Mutating a minibinder against a Duganella DUF6968 protein

The target is a DUF6968 domain-containing protein from Duganella, possibly just one domain of it.

Target sequence: MVAKLEYKKNMMKIDNPTVIATHDFIWYKNDGTTVPMQIMIGAPYRQDTDWACPCAIFGFEGRYADIMGISSIQALSLAISLVKERLRWMIETGEVLDLSQDGKHIGAEFIESLFGGR

Starting binder sequence: MKLTEEEQQEASAYFSQLAFYVDKMLGNPKRGETTRKKLREYVDKNDFESGLKYAEKVEESLQ

The two are predicted to dock like this:
């Protein structure tokens, strides 16, 4: 079957979100390339009767569709949780991350600490 | 079938977000984990066409 696979951009991603939080990383990929990464949380905004929160991991998966919640608090909390889960996944699957070119490799304990956990 | 690197990244983000939705927003962590593992297998095989079809079926089942 010769079918053209079209990925449709019908997921909501507000243009030019107001950035409210970021954190930078360095990703040492298995092919030897070094990729600057940045997690980003944007300000929640009203979407119809719900709220939406922008978030991203630039350098890895990029912008996610804005996370929907019933309140600005819920949308924000879920967006933070998604970003944290994806970083945890990278560490758990053996990806090598650093805080800077000359820093130490970070582990799961740093990810927990960054997001306010113990 | 032949996605650009950017399109692969967008598909991977979509897959991760879909699994997260099932796990956290629908409150079904077992189904979320199954979804995540299956989508990861497709990504690992570089088979984004099958991954997108599976994701579509997951979304349809949520209607």
């Amino acid at each position: 079957m010769v079918a053209k696979l079209e990925y449709k951009k019908n997921m909501m991603k507000i243009d030019n979100p107001t950035v409210i939080a970021t954190h930078d990383f360095i990703w040492y990929k298995n092919d030897g390339t070094t990729v600057p990464m940045q997690i980003m949380i944007g300000a929640p905004y009203r979407q119809d009767t719900d709220w939406a929160c922008p978030c991203a991991i630039f350098g890895f998966e990029g912008r996610y569709a804005d996370i929907m919640g019933i309140s600005s608090i819920q949308a924000l909390s879920l967006a933070i949780s998604l970003v944290k889960e994806r970083l945890r996944w990278m560490i758990e699957t053996g990806e090598v991350l650093d805080l800077s070119q000359d820093g130490k490799h970070i582990g799961a304990e740093f990810i927990e600490s960054l997001f306010g956990g113990r | 079938m032949k996605l650009t690197e950017e399109e692969q990244q967008e598909a991977s983000a979509y897959f991760s977000q879909l699994a997260f939705y099932v796990d956290k927003m629908l409150g079904n962590p077992k189904r979320g984990e199954t979804t995540r593992k299956k989508l990861r297998e497709y990504v690992d095989k570089n088979d984004f066409e099958s991954g997108l079809k599976y994701a579509e079926k997951v979304e349809e089942s949520l209607q």

None of these binders has been made or tested; all structures and outcomes are computed predictions.

Mutant 1. Binder Arg36 to Glu reverses the charge of a second-helix residue that forms a salt bridge with target Glu85. The mutation is predicted to be about neutral for binding. The binder shifts, and Glu36 pairs with target Arg86 instead. With opposite charges side by side on the target, one bridge probably substitutes for the other. The starting design remains the running best.

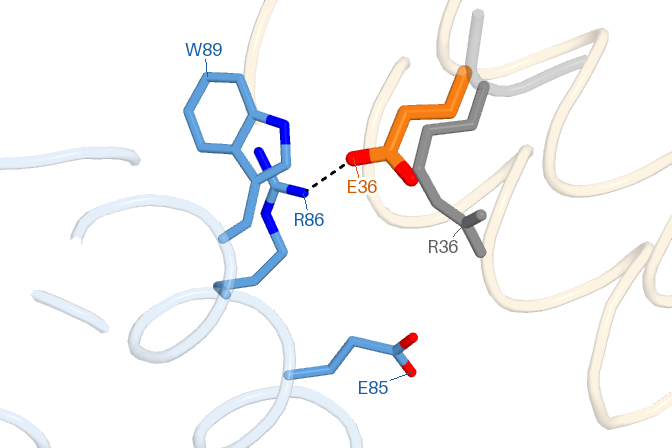
Arg36 to Glu with target Glu85, Arg86 and Trp89; close-ups show the old side chain gray, the new one orange and target residues blue. Only one of the repeated predictions is pictured each time, with dashes for its possible hydrogen bonds; only those that persist from model to model count as bonds in the text.

Mutant 2. The binder takes Phe20 to Thr and Arg40 to Lys. Phe20, in the first helix, lies against target Leu78, Ser81 and Leu82, while Arg40, in the second, rests on target Trp89. The pair weakens predicted binding and is dropped. The complex is too uncertain to show new contacts. Threonine would cover less of the leucine patch, but either mutation could be responsible.

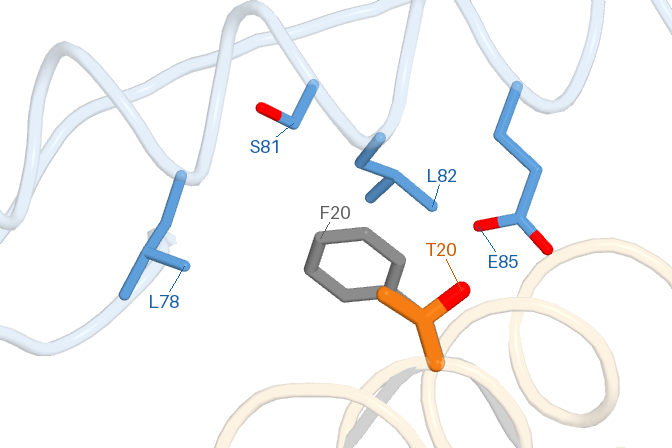
Phe20 to Thr, laid onto the earlier pose, with target Leu78, Ser81, Leu82 and Glu85.

Mutant 3. Binder Leu3 to Arg comes with Ala13 to Met. Leu3, in a loop, has no lasting target contact; Ala13, in the first helix, sits against target Glu61 and Tyr64. As far as predicted binding goes, the combination is detrimental and is discarded. No reliable placement emerges. Methionine may crowd a space suited to alanine, though its effect is not isolated.

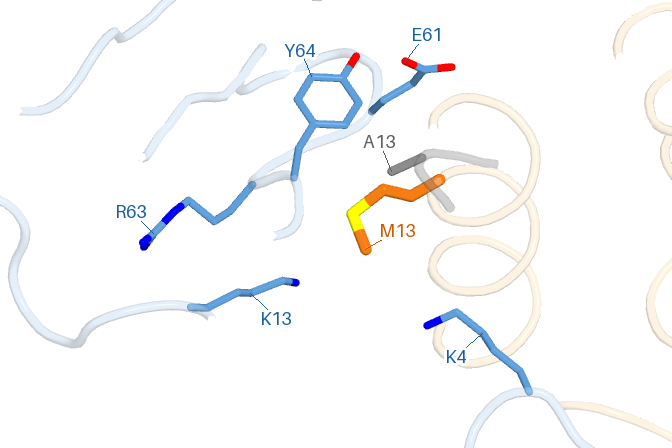
Ala13 to Met with target residues including Glu61, Arg63 and Tyr64.

Mutant 4. Binder Gln17 to Ile removes a first-helix amide that hydrogen-bonds to the backbone of target Ala65 and touches Ala65 and Ile67. Predicted binding stays roughly level, so the running best stands. In a shifted pose, Ile17 contacts target Tyr64, Ala65 and Ile67, and binder Tyr21 hydrogen-bonds to the backbone of target Met68. Binder Lys24 reaches target Leu78, while binder Arg36 trades its salt bridge for contact with target Trp89. The gains and losses seem to cancel.

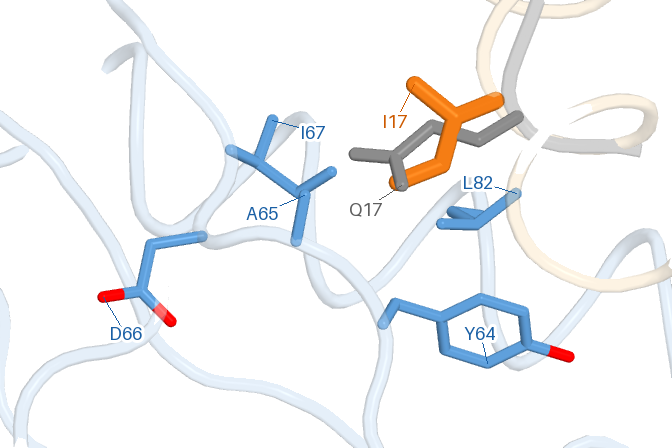
Gln17 to Ile with target residues including Tyr64, Ala65 and Ile67.

Mutant 5. Binder Gln9 to Leu alters a first-helix residue touching target Phe60 and Glu61. Predicted affinity is near parity, and the mutation is not kept. The binder moves, Leu9 touches only Glu61, and binder Arg36 loses its salt bridge. Neither lost contact appears essential.

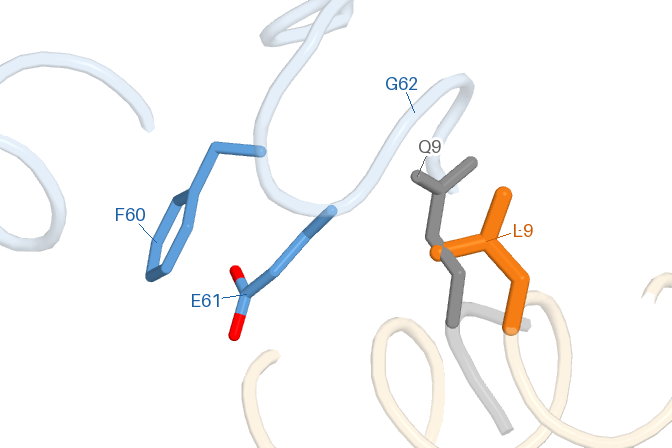
Gln9 to Leu with target Phe60, Glu61 and Gly62.

Mutant 6. Binder Gln17 to Glu and Phe20 to Tyr change the residue bonded to the target's Ala65 backbone and the ring on its leucine patch. With this pair, predicted binding gets worse, and both are dropped. The arrangement of the complex is unclear. Glutamate lacks glutamine's hydrogen-bond donor, and tyrosine brings a hydroxyl to a largely nonpolar surface; either might be costly.

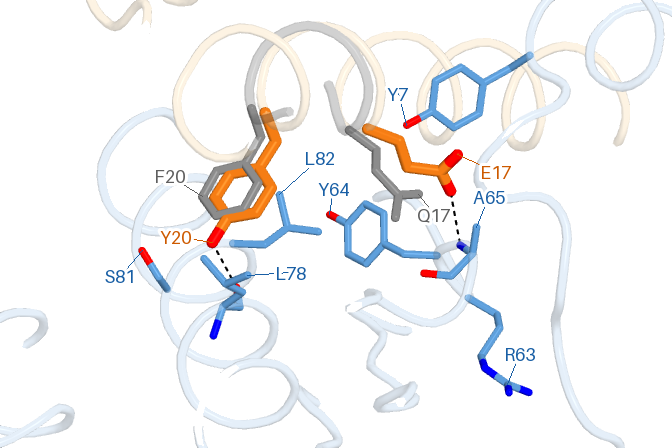
Phe20 to Tyr and Gln17 to Glu with target residues including Ala65, Leu78, Ser81 and Leu82.

Mutant 7. The binder takes Gln9 to Met and Ser16 to Trp. Gln9 touches target Phe60 and Glu61, and Ser16, also in the first helix, hydrogen-bonds to target Glu61 and Arg86. The pair is predicted to be unfavorable for binding and is set aside. No dependable pose results. Since position 9 tolerates leucine, the bulky tryptophan is the likelier cause, though this is unproven.

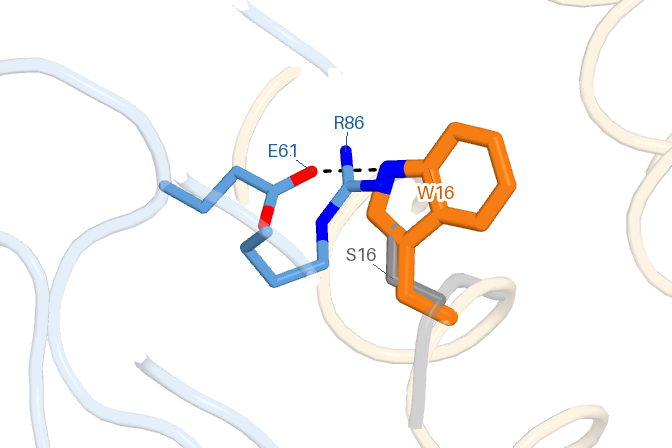
Ser16 to Trp with target Glu61 and Arg86.

Mutant 8. Binder Ser16 to Asn changes that same link to target Glu61 and Arg86, this time alone. The mutation weakens predicted binding and is not kept. The model cannot place the binder with confidence. Asparagine can also form hydrogen bonds, so the site probably depends on serine's small size and geometry as well as its polarity.

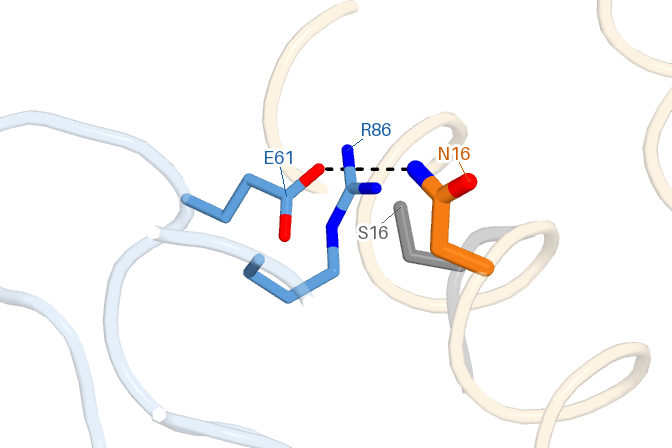
Ser16 to Asn with target Glu61 and Arg86.

Mutant 9. Binder Met25 to Gln replaces a first-helix residue resting against target Leu78. For predicted binding, the mutation is beneficial, and this mutant becomes the running best. Gln25 still touches Leu78 and adds a hydrogen bond to the backbone of target Met68. As the pose shifts, binder Leu3 meets target Met1 and binder Tyr14 meets target Lys8. Glutamine likely helps by offering similar reach with a polar tip.

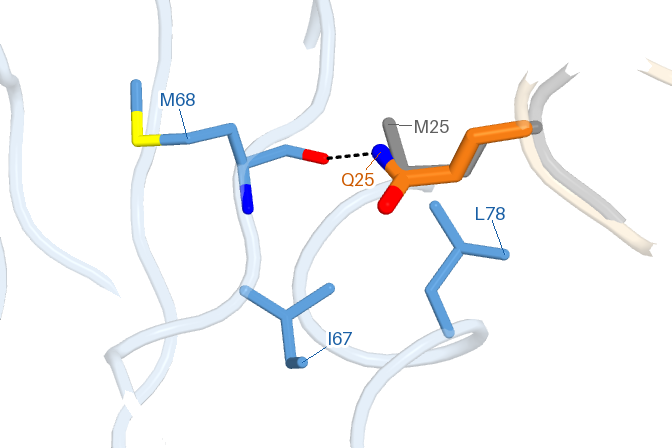
Met25 to Gln with target Ile67, Met68 and Leu78.

Mutant 10. Binder Ala13 to Asp puts a charge where a methyl group meets target Glu61 and Tyr64. Predicted binding drops sharply, and alanine stays. No trustworthy complex emerges. Aspartate is larger and would bring a negative charge near Glu61, so crowding and repulsion are both plausible.

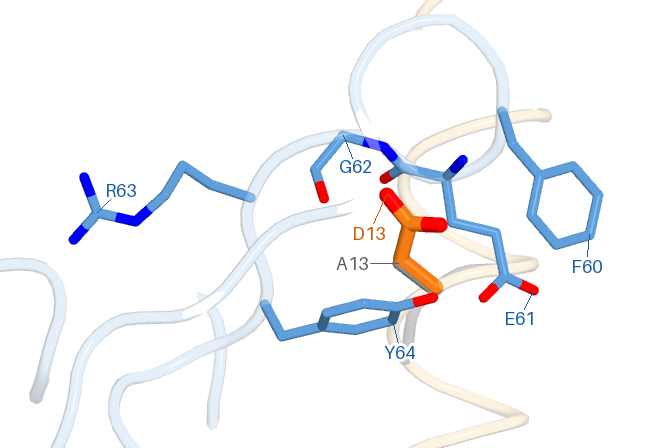
Ala13 to Asp, laid onto the earlier pose, with target residues including Glu61 and Tyr64.

Mutant 11. Binder Gln17 to Asn shortens a side chain that, in the running best, hydrogen-bonds to the target's Ala65 backbone and touches Ala65, Ile67 and Leu82. The result is a large predicted affinity gain and a new running best, which also retains Gln25. Asn17 keeps the bond and lies against target Tyr64 and Ala65. The binder shifts, its Ser12 hydrogen-bonds to target Glu61, and the recent Leu3 and Tyr14 contacts disappear. The shorter amide may seat the helix better while preserving a bond that isoleucine cannot make.

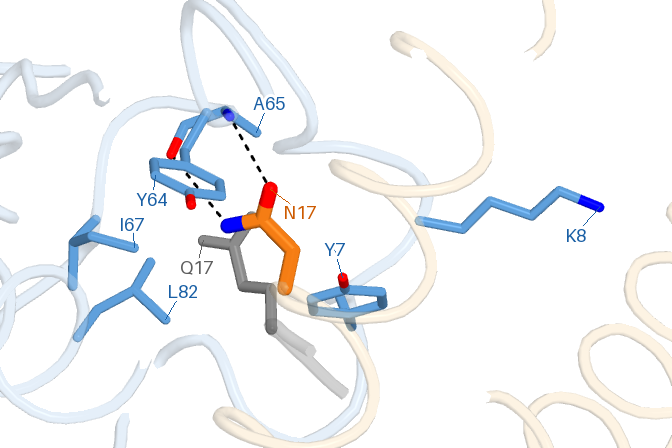
Gln17 to Asn with target residues including Tyr64, Ala65, Ile67 and Leu82.

Mutant 12. Binder Ala13 to Trp puts the largest side chain against target Glu61 and Tyr64. Here predicted binding gets much worse, and the running best is unchanged. The binder's position is unresolved. Methionine, aspartate and tryptophan differ chemically but are all larger than alanine, which suggests a lack of room.

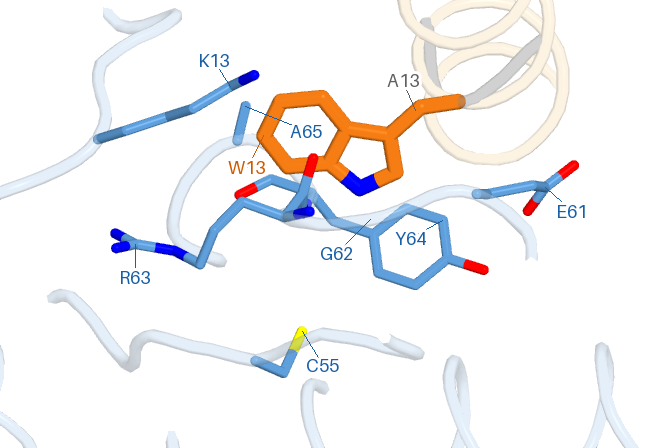
Ala13 to Trp, laid onto the earlier pose, with target residues including Glu61, Tyr64 and Ala65.

Mutant 13. Binder Leu18 to Trp enlarges a first-helix residue that contacts target Tyr7. The mutation is predicted to be strongly unfavorable for binding, so leucine stays. There is no reliable complex to inspect, but the indole ring may be too bulky to fit beside Tyr7.

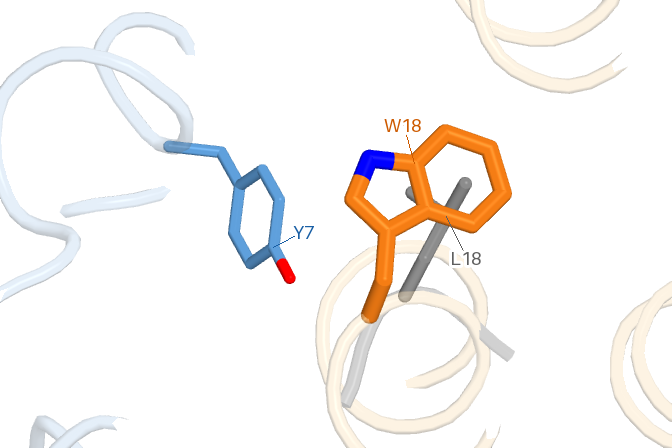
Leu18 to Trp, laid onto the earlier pose, with target Tyr7.

Mutant 14. The binder takes Arg40 to His and Leu52 to Phe. Arg40 now touches target Trp89 and Thr93, while Leu52, in the third helix, makes no persistent target contact. The pair improves predicted binding, and both mutations join the running best. His40 lies against target Trp89 and Arg86 and hydrogen-bonds to the latter; binder Gln9 gains a bond to the backbone of target Phe60. Histidine may suit Arg86 better than another positive charge does. Phe52 stays off the target but could affect the binder's fold, so neither mutation earns the credit alone.

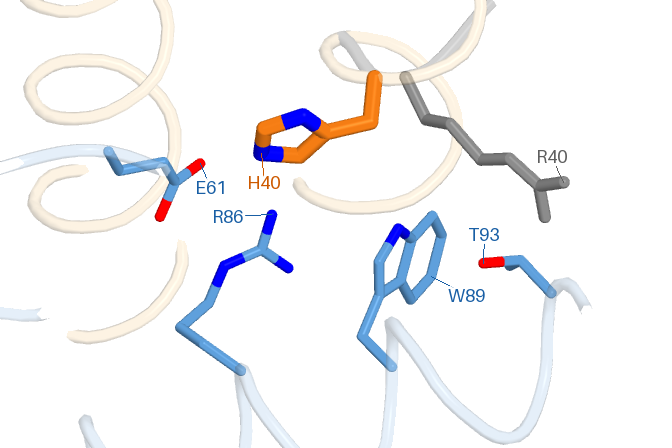
Arg40 to His with target Glu61, Arg86, Trp89 and Thr93.

Mutant 15. Binder Tyr21 to Phe removes the hydroxyl from a first-helix ring touching target Tyr7. As far as predicted binding goes, this is about neutral, and tyrosine is retained. Phe21 keeps the contact, suggesting that the hydroxyl contributes little.

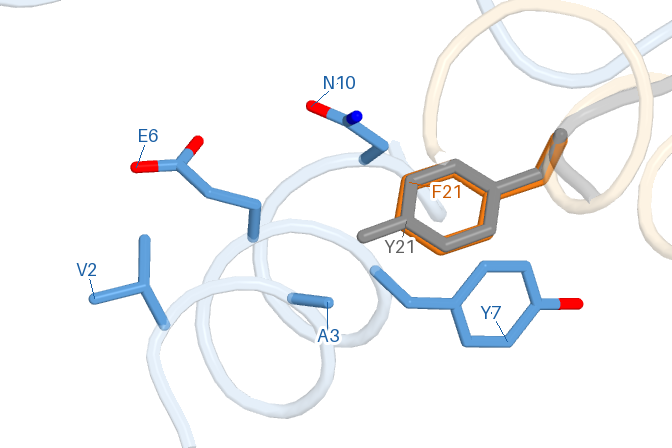
Tyr21 to Phe with target residues including Glu6, Tyr7 and Asn10.

Mutant 16. Binder Phe48 to Tyr adds a hydroxyl to a third-helix residue with no regular target contact. Predicted binding stays about level, and the running best stands. Tyr48 also lies away from the target, which probably explains the indifference.

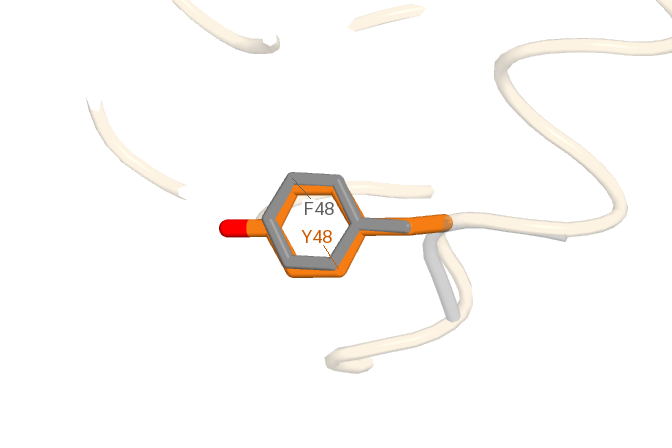
Phe48 to Tyr, with no target residue close enough to be drawn.

The best design overall is mutant 14, carrying Gln17 to Asn, Met25 to Gln, Arg40 to His and Leu52 to Phe. It is predicted to bind far better than the starting design, and its interface is modelled with confidence.

Final binder sequence: MKLTEEEQQEASAYFSNLAFYVDKQLGNPKRGETTRKKLHEYVDKNDFESGFKYAEKVEESLQ

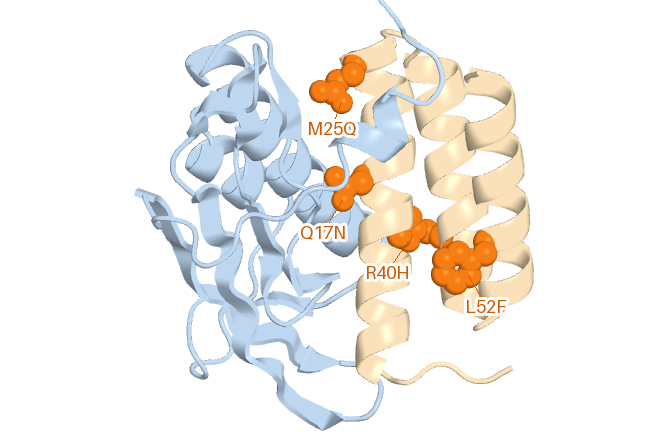
The final complex, with the target pale blue, the binder pale orange and side chains that differ from the start as orange spheres.

For this target, the predictions favor a closely fitted first helix. Binder position 13 should be small, with alanine against target Glu61 and Tyr64, and position 16 suits serine, bonded to target Glu61 and Arg86. Amides serve the target's backbone: Asn17 at Ala65, the largest predicted gain, and Gln25 at Met68. Binder Phe20 covers target Leu78 and Leu82, although it was never changed alone. Target Tyr7 is met by binder Leu18 and either tyrosine or phenylalanine at 21. In the second helix, His40 against target Arg86 and Trp89 is favored, at least together with Phe52. Binder positions 9, 36 and 48 tolerate the single mutations tried. The predictions argue against bulk or negative charge at 13, anything larger than serine at 16, and tryptophan at 18.